The starting design is a 93-residue minibinder that lays its third and fourth helices against a phage tail terminator family protein from Erysipelotrichales, covering a site made of strands, loops and helical segments. All structures and binding outcomes described here come from computation, and none has been measured.

Target sequence: MRYSMINEIMDAIAIKLHEVYGDEYEIHQNDIKQGLQEPCFLITLIDSEKENLLNLRSKRLLPFDILFFSSSGKNQCHSVSDTLMNELDMIKCIDGDLLHGTKMRSEIIDDVLHFFVSFNYIAVVKEEETGSMETLEVSSNTKE

Starting binder sequence: SDLSPETREKIRQGGARQVAALEALRERYGIDNPAMSRLLELQREAEEKGSAKVDEVLRTFMDLGASLSNEDAAEELQRLFERYLNDQYRARQ

This is the structural model for those sequences.
Amino acid sequence: MRYSMINEIMDAIAIKLHEVYGDEYEIHQNDIKQGLQEPCFLITLIDSEKENLLNLRSKRLLPFDILFFSSSGKNQCHSVSDTLMNELDMIKCIDGDLLHGTKMRSEIIDDVLHFFVSFNYIAVVKEEETGSMETLEVSSNTKE
Amino acid sequence: SDLSPETREKIRQGGARQVAALEALRERYGIDNPAMSRLLELQREAEEKGSAKVDEVLRTFMDLGASLSNEDAAEELQRLFERYLNDQYRARQ
């Protein structure tokens, strides 16, 4: 499995957040070293699930926890949650692939929004006769 | 609280793992600051009571992360943060 697909999805989420909010909020990808610079987003990947499918296909469920550390309280968290419910329905990777956001839910705990969303894909292992490296072909799937 | 006995037990186990890892991190790198002490206090409470103060834990992780200049310590802390989020997500499934 290619590490770059996870990074591509994280980038697509960050790009969507920037399209929606501009420079209003800082957006961090999986990095806590910046400290609390509220308000901000922190995009994290929760452990991926792997389901073996018949033949050589594997299904990857990529659940993300998009954290929003509010500076203005729960109303700001509610507003952000409502916006993300609509805006993360579809995101576009740099290669042009569209990914459907599924299993969306949010929890707000003491001015921190946890926005959960999953993007699914099916990884197919292929061997290339002429290549010096194996290329894993990956496709996105929003359905279970 | 409203947490099921099963969820509460998973939180205790996650707390125990966090305490052990954080103590090792502290010893390995000689970390002596209030954010580390507070994070250990929170995780010991999770281990003992099966309770969670999720947002306080997350904020304390961020404070500690910002306080660490040692790159290896910060990388280890980052992995503990990720594990914490995963443990909370799975416990509440």

On binder helix 3, D55 lies against target I109, D110 and V112, R59 forms a salt bridge with target E38, and M62 rests on target I32, G35 and L36. Helix 4 sets L77, F81, L85 and Y89 along a largely nonpolar track formed by the target's I32, L42, T44, I46 and F116. Beside them, binder Q78 and E82 hydrogen-bond to target N30, while binder N86 and R90 engage target D47. Each candidate is made by editing the best binder so far, the incumbent, and is compared with it.

The first candidate carries A66E in helix 3, and predicted affinity is essentially unchanged. Alanine only grazes the target from I32 to G35. Glutamate settles against target G35 but finds no partner for its charge, and binder R90 stops packing against target D47. The edit is not kept.

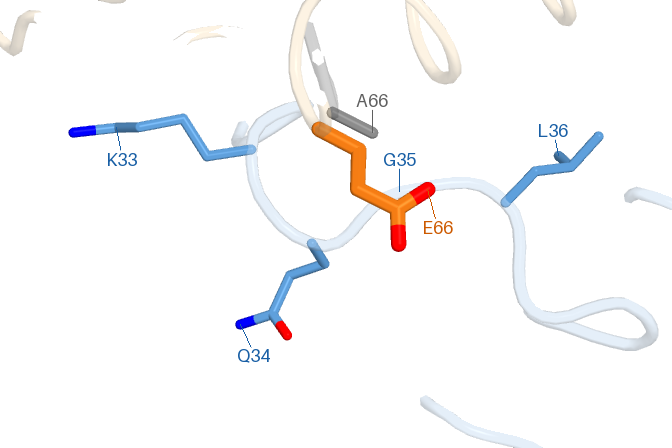
A66E beside target K33, Q34, G35 and L36, with the old side chain in gray, the new one in orange and target residues in blue. The close-ups each come from a single predicted structure, whose polar contacts are dashed; some don't hold up in repeat predictions, and the text doesn't count them.

R59M in helix 3 and N86R in helix 4 together give a far poorer predicted binder. The edits remove the charge that pairs with target E38 and the amide that hydrogen-bonds to target D47. The candidate cannot be placed reliably on the target, so its new contacts are unknown, and this pair alone does not show how the cost divides.

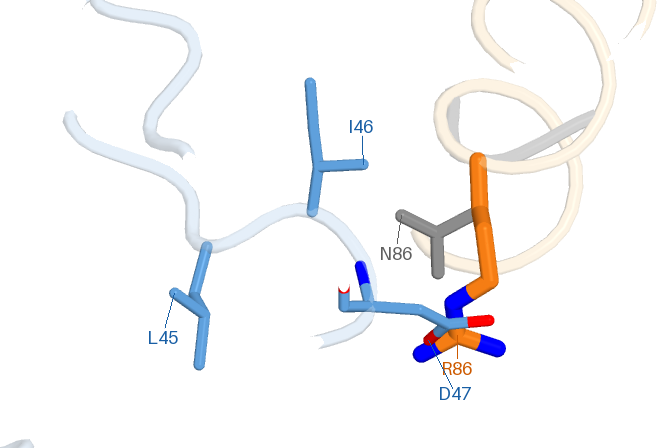
N86R near target L45, I46 and D47, with the candidate overlaid on the incumbent's pose.

A candidate with E82S and L85F, both in helix 4, comes out far behind in the prediction. In the incumbent, the glutamate hydrogen-bonds to target N30 and the leucine rests on target T44. Serine may be too short for the former role and phenylalanine too bulky for the latter, but the new complex is uncertain and neither edit can be singled out.

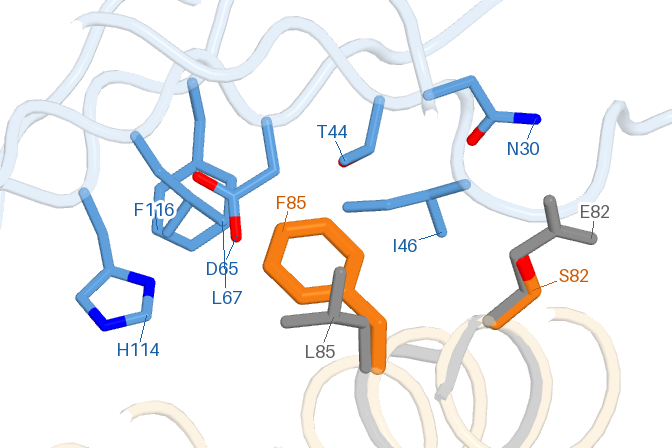
L85F and E82S among target N30, T44, I46, D65, L67, H114 and F116, overlaid on the incumbent's pose.

With R59A alone, predicted affinity decreases sharply. Arginine leans on target L36 and pairs with target E38, whereas alanine has neither the reach nor the charge. No dependable binding geometry emerges, which suggests that this arginine helps hold helix 3 in place.

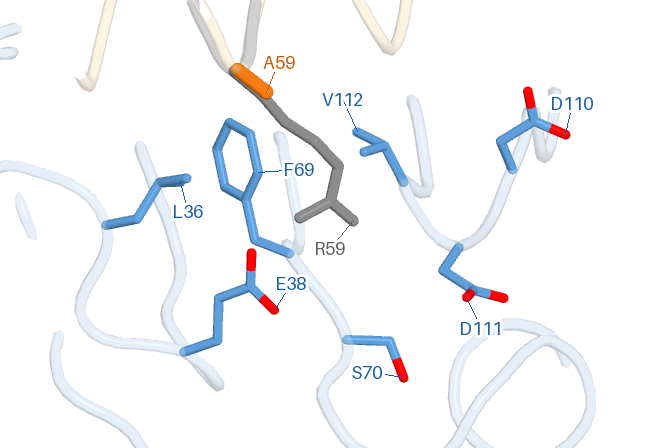
R59A near target L36, E38, F69, S70, D110, D111 and V112, overlaid on the incumbent's pose.

The charge reversal E82R is expected to reduce affinity. Glutamate can accept a hydrogen bond from target N30, while the longer arginine side chain is a donor. That difference may account for the loss, although the candidate's position is too uncertain to show what the arginine does.

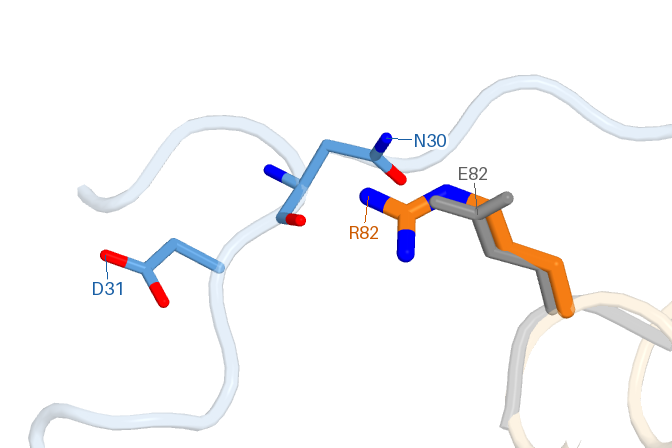
E82R beside target N30 and D31, overlaid on the incumbent's pose.

F81L, in helix 4, is expected to make a much weaker binder. The phenylalanine spans target I32 and L42. Leucine is also nonpolar, but it is smaller and lacks the broad face of the ring, so it probably covers this patch less well. No trustworthy placement is found, and the starting design remains the incumbent.

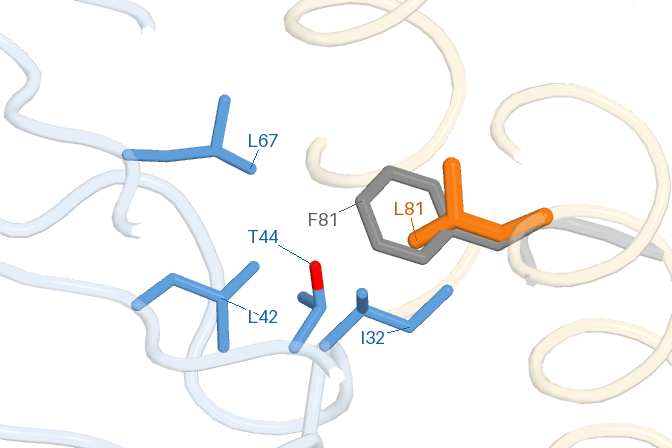
F81L among target I32, L42, T44 and L67, overlaid on the incumbent's pose.

D55R, in helix 3, is expected to enhance affinity greatly. Aspartate touches target I109, D110 and V112, holding its negative charge close to that of D110. Arginine instead forms a salt bridge with target E38, lies along F69 and V112, and hydrogen-bonds to the target backbone at S70 and D111. The whole side chain appears useful: the hydrocarbon stem covers nonpolar surface, and the positive tip replaces repulsion with attraction.

Elsewhere, binder A66 gains a hydrogen bond between its backbone and that of target I32, binder E71 pairs with target K33, and binder R92 meets target I109, while binder R90 loses its packing against target D47. This candidate becomes the incumbent.

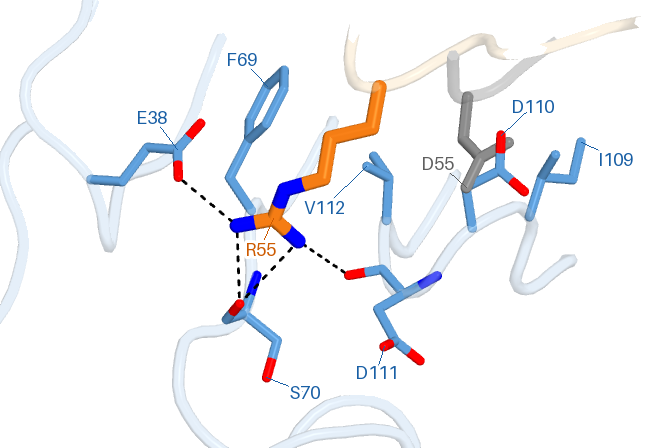
D55R among target E38, F69, S70, I109, D110, D111 and V112.

Y89Q, late in helix 4, yields a much poorer predicted binder. Tyrosine lies against target I46 and F116, a nonpolar surface well suited to an aromatic ring. Glutamine makes no lasting contact, the binder shifts, and the salt bridge from binder E71 to target K33 disappears. The ring seems to anchor this end of the helix, and it stays.

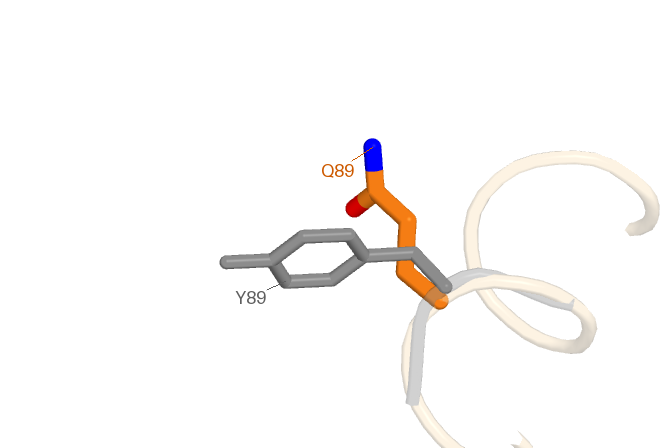
Y89Q with the incumbent overlaid on the candidate's pose, where no target residue is near enough to be drawn.

Predicted affinity increases when M62F in helix 3 is combined with E75D in helix 4. Phenylalanine keeps the methionine's contacts with target I32, G35 and L36 and extends to L42. In exchange, binder F81 loses touch with that leucine, and binder A66 gives up its backbone hydrogen bond. Neither acid at binder position 75 engages the target persistently. Fuller coverage by the ring is a plausible explanation, but the edits are not tested apart. Both pass into the new incumbent.

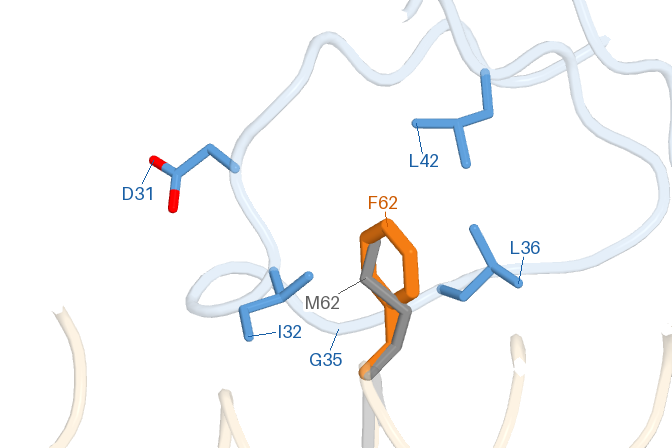
M62F against target D31, I32, G35, L36 and L42.

The R55V candidate falls far behind in the prediction. Valine touches target D110 and V112, but the salt bridge to E38, the packing against F69 and the hydrogen bonds to the S70 and D111 backbone are gone. Since valine is neutral, the result suggests that arginine contributes more than relief from the original aspartate's repulsion.

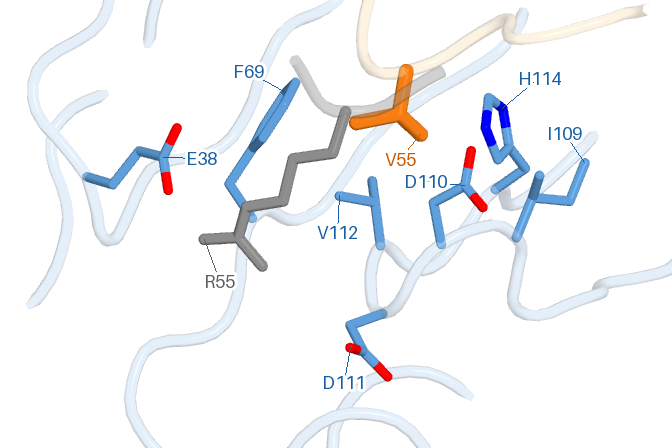
R55V among target E38, F69, I109, D110, D111, V112 and H114.

F62I leaves predicted affinity about where it was. Isoleucine still covers target I32, G35 and L36, and it meets F69 in place of L42. Binder R55 adds contacts with target D110 and binder R59 hydrogen-bonds to the backbone of target L36, while binder L77 and Q78 lose packing against target I32 and Q78 loses a hydrogen bond to target N30. Gains on helix 3 may offset losses on helix 4. The incumbent keeps F62.

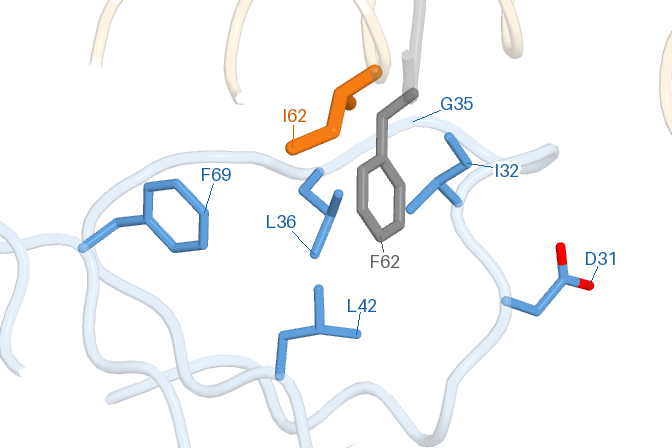
F62I against target D31, I32, G35, L36, L42 and F69.

Q93E, at the binder's C terminus, comes out roughly level in the prediction. Glutamine merely brushes target R105, and glutamate forms no stable contact despite its complementary charge. A terminal residue may be too mobile to hold a salt bridge. The edit is set aside.

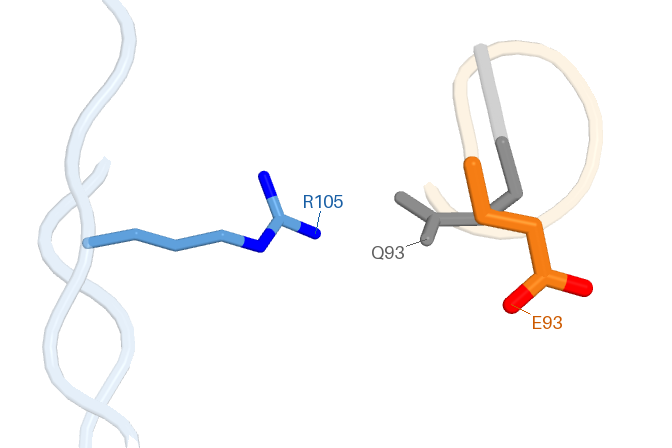
Q93E near target R105.

With V54R in helix 3, the candidate is expected to bind about as well as the incumbent. Both residues rest on target I109 and hydrogen-bond through their backbone to target D110, and arginine adds a hydrogen bond to target H114. Binder R59, R92 and Q93 gain polar contacts with target L36, E107 and R105 respectively, while binder R90 loses its salt bridge to target D47. The contacts do not explain why these additions bring no clear benefit, and the edit is not adopted.

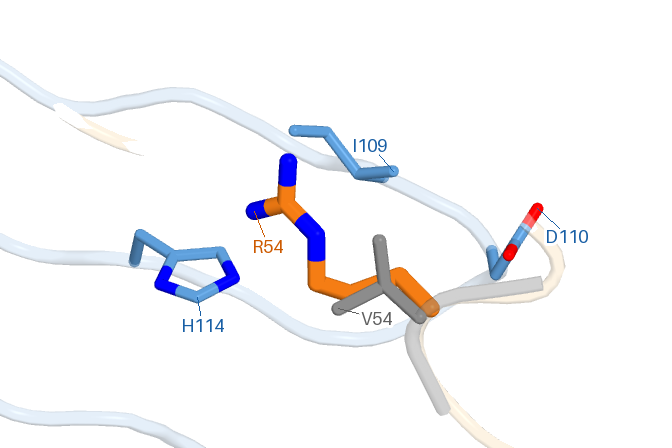
V54R beside target I109, D110 and H114.

R55I is expected to reduce affinity severely. Isoleucine fits against target F69, D111 and V112, but it cannot reproduce the arginine's salt bridge or side-chain hydrogen bonds. Binder D75 picks up a salt bridge with target K33, whereas binder Q78 loses a hydrogen bond to target N30 and binder R90 its bridge to target D47. Packing alone appears insufficient at position 55.

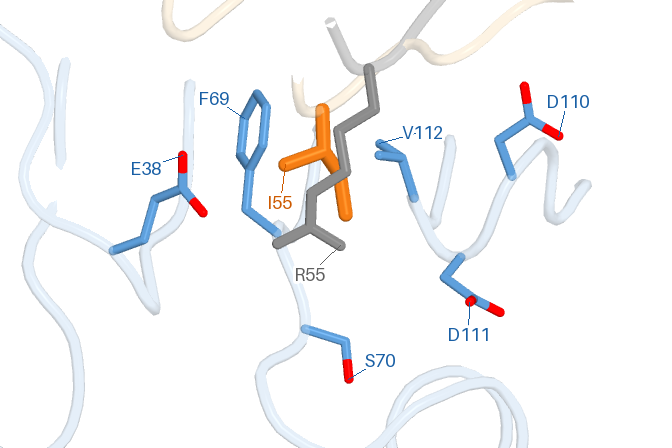
R55I among target E38, F69, S70, D110, D111 and V112.

V54H comes out ahead in the prediction. Histidine preserves the valine's contact with target I109 and its backbone hydrogen bond to target D110, and adds a hydrogen bond to target H114. The neighboring binder R55 gains packing and a backbone hydrogen bond with target D110, while binder R90 loses its salt bridge to target D47. Arginine at position 54 also reaches H114 without a clear gain, so that bond cannot be the whole explanation. The compact ring may make it at a smaller cost in flexibility, or seat R55 better. This candidate takes over as the incumbent.

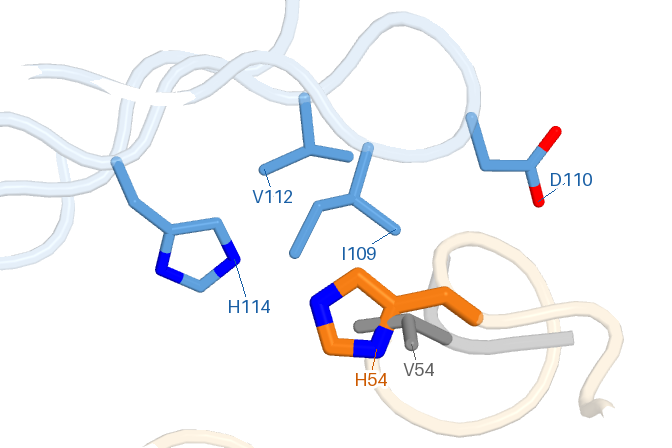
V54H beside target I109, D110, V112 and H114.

The candidate bearing R55M is a poorer predicted binder. Methionine is long enough to lie against target E38, F69 and V112, but it has no charge for E38 and makes none of the arginine's hydrogen bonds. Binder H54 and F61 gain some packing and binder Q78 loses some. Imitating the stem of arginine apparently does not make up for losing its tip.

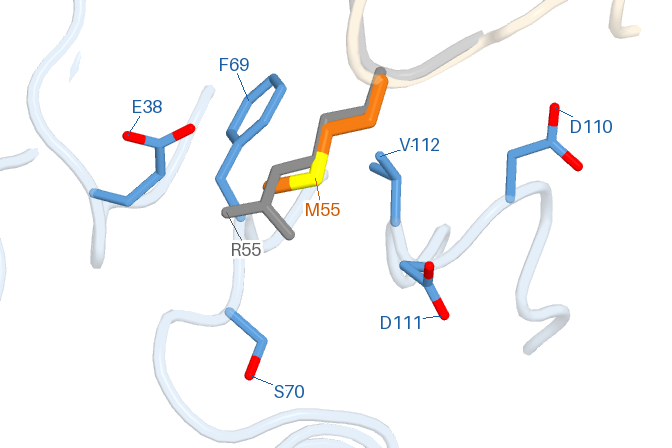
R55M among target E38, F69, S70, D110, D111 and V112.

When R55K is paired with L58F, a turn along helix 3, predicted affinity decreases. Lysine retains contact with target F69 and V112 and the hydrogen bonds to S70 and D110, but loses the salt bridge to E38 and the bond to the D111 backbone. At binder position 58, leucine touches target F69, and phenylalanine also reaches L67 and H114. The thinner polar network of lysine may outweigh the wider packing, though the ring could carry a cost of its own. Neither edit is kept.

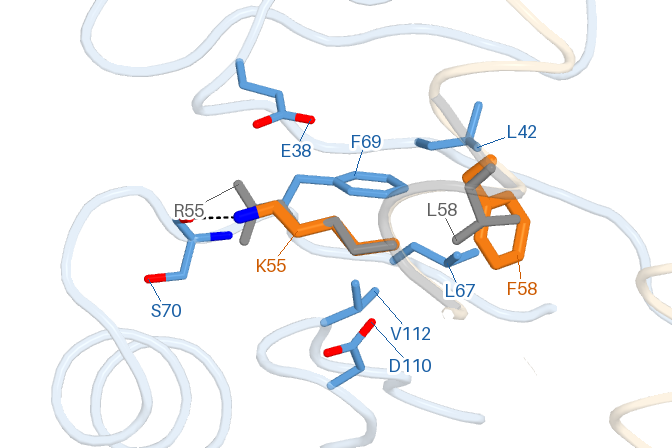
R55K and L58F among target E38, L42, L67, F69, S70, D110 and V112.

H54L in helix 3 with R92M in helix 4 is expected to give a far weaker binder. Leucine touches target I109 and H114 but lacks the histidine's hydrogen bonds to H114 and D110. Methionine rests on target I109 as the arginine does, and binder Q78 loses a hydrogen bond to target N30. The visible changes center on position 54, but removing a positive charge at 92 may matter too.

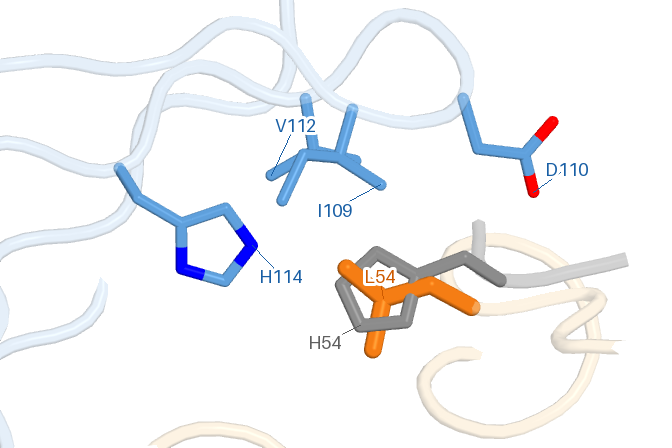
H54L beside target I109, D110, V112 and H114.

F61D, in helix 3, lowers predicted affinity steeply. The phenylalanine only skims target I32, so its interface contacts do not account for the loss, and the candidate has no reliable placement. The ring may support the packing of the binder's own helices, where a charged aspartate would be disruptive. The edit is discarded.

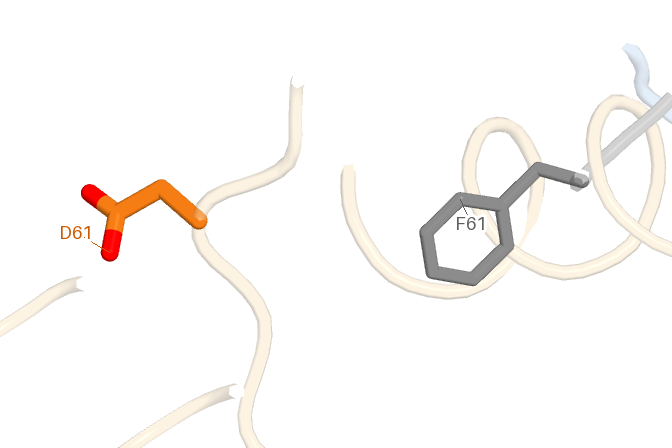
F61D overlaid on the incumbent's pose, with no target residue near enough to be drawn.

The best design of the series carries V54H, D55R, M62F and E75D. It is expected to be a far stronger binder than the starting design, and its interface is modelled with confidence.

Final binder sequence: SDLSPETREKIRQGGARQVAALEALRERYGIDNPAMSRLLELQREAEEKGSAKHREVLRTFFDLGASLSNEDAADELQRLFERYLNDQYRARQ

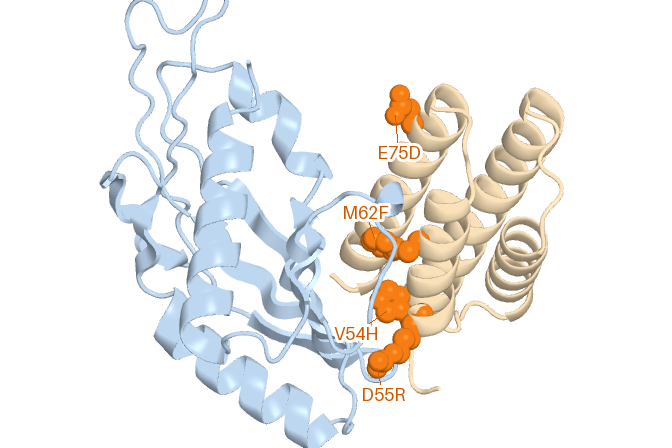
The whole final complex, with the target in pale blue, the binder in pale orange and the side chains that differ from the start as orange spheres.

Against this target, the predictions favor a nonpolar center bordered by well-placed polar groups. On binder helix 3, they favor arginines at 55 and 59, both paired with target E38. Position 55 calls for length, positive charge and hydrogen-bond donors together. Histidine at 54 suits target I109 and H114, while phenylalanine and isoleucine serve about equally at 62, over target I32, G35 and L36. On helix 4, the predictions favor aromatic rings at 81, over target I32 and L42, and at 89, over target I46 and F116, with glutamate at 82 beside target N30 and K50. Binder Q78, L85 and N86 also line the interface, though none is tested alone.

The changes to avoid are an acidic or purely nonpolar residue at binder position 55, truncation of R59, charge reversal at 82, loss of the ring at 81 or 89, and aspartate at 61. Adding an acid at the fringe, at 66 or 93, makes little predicted difference.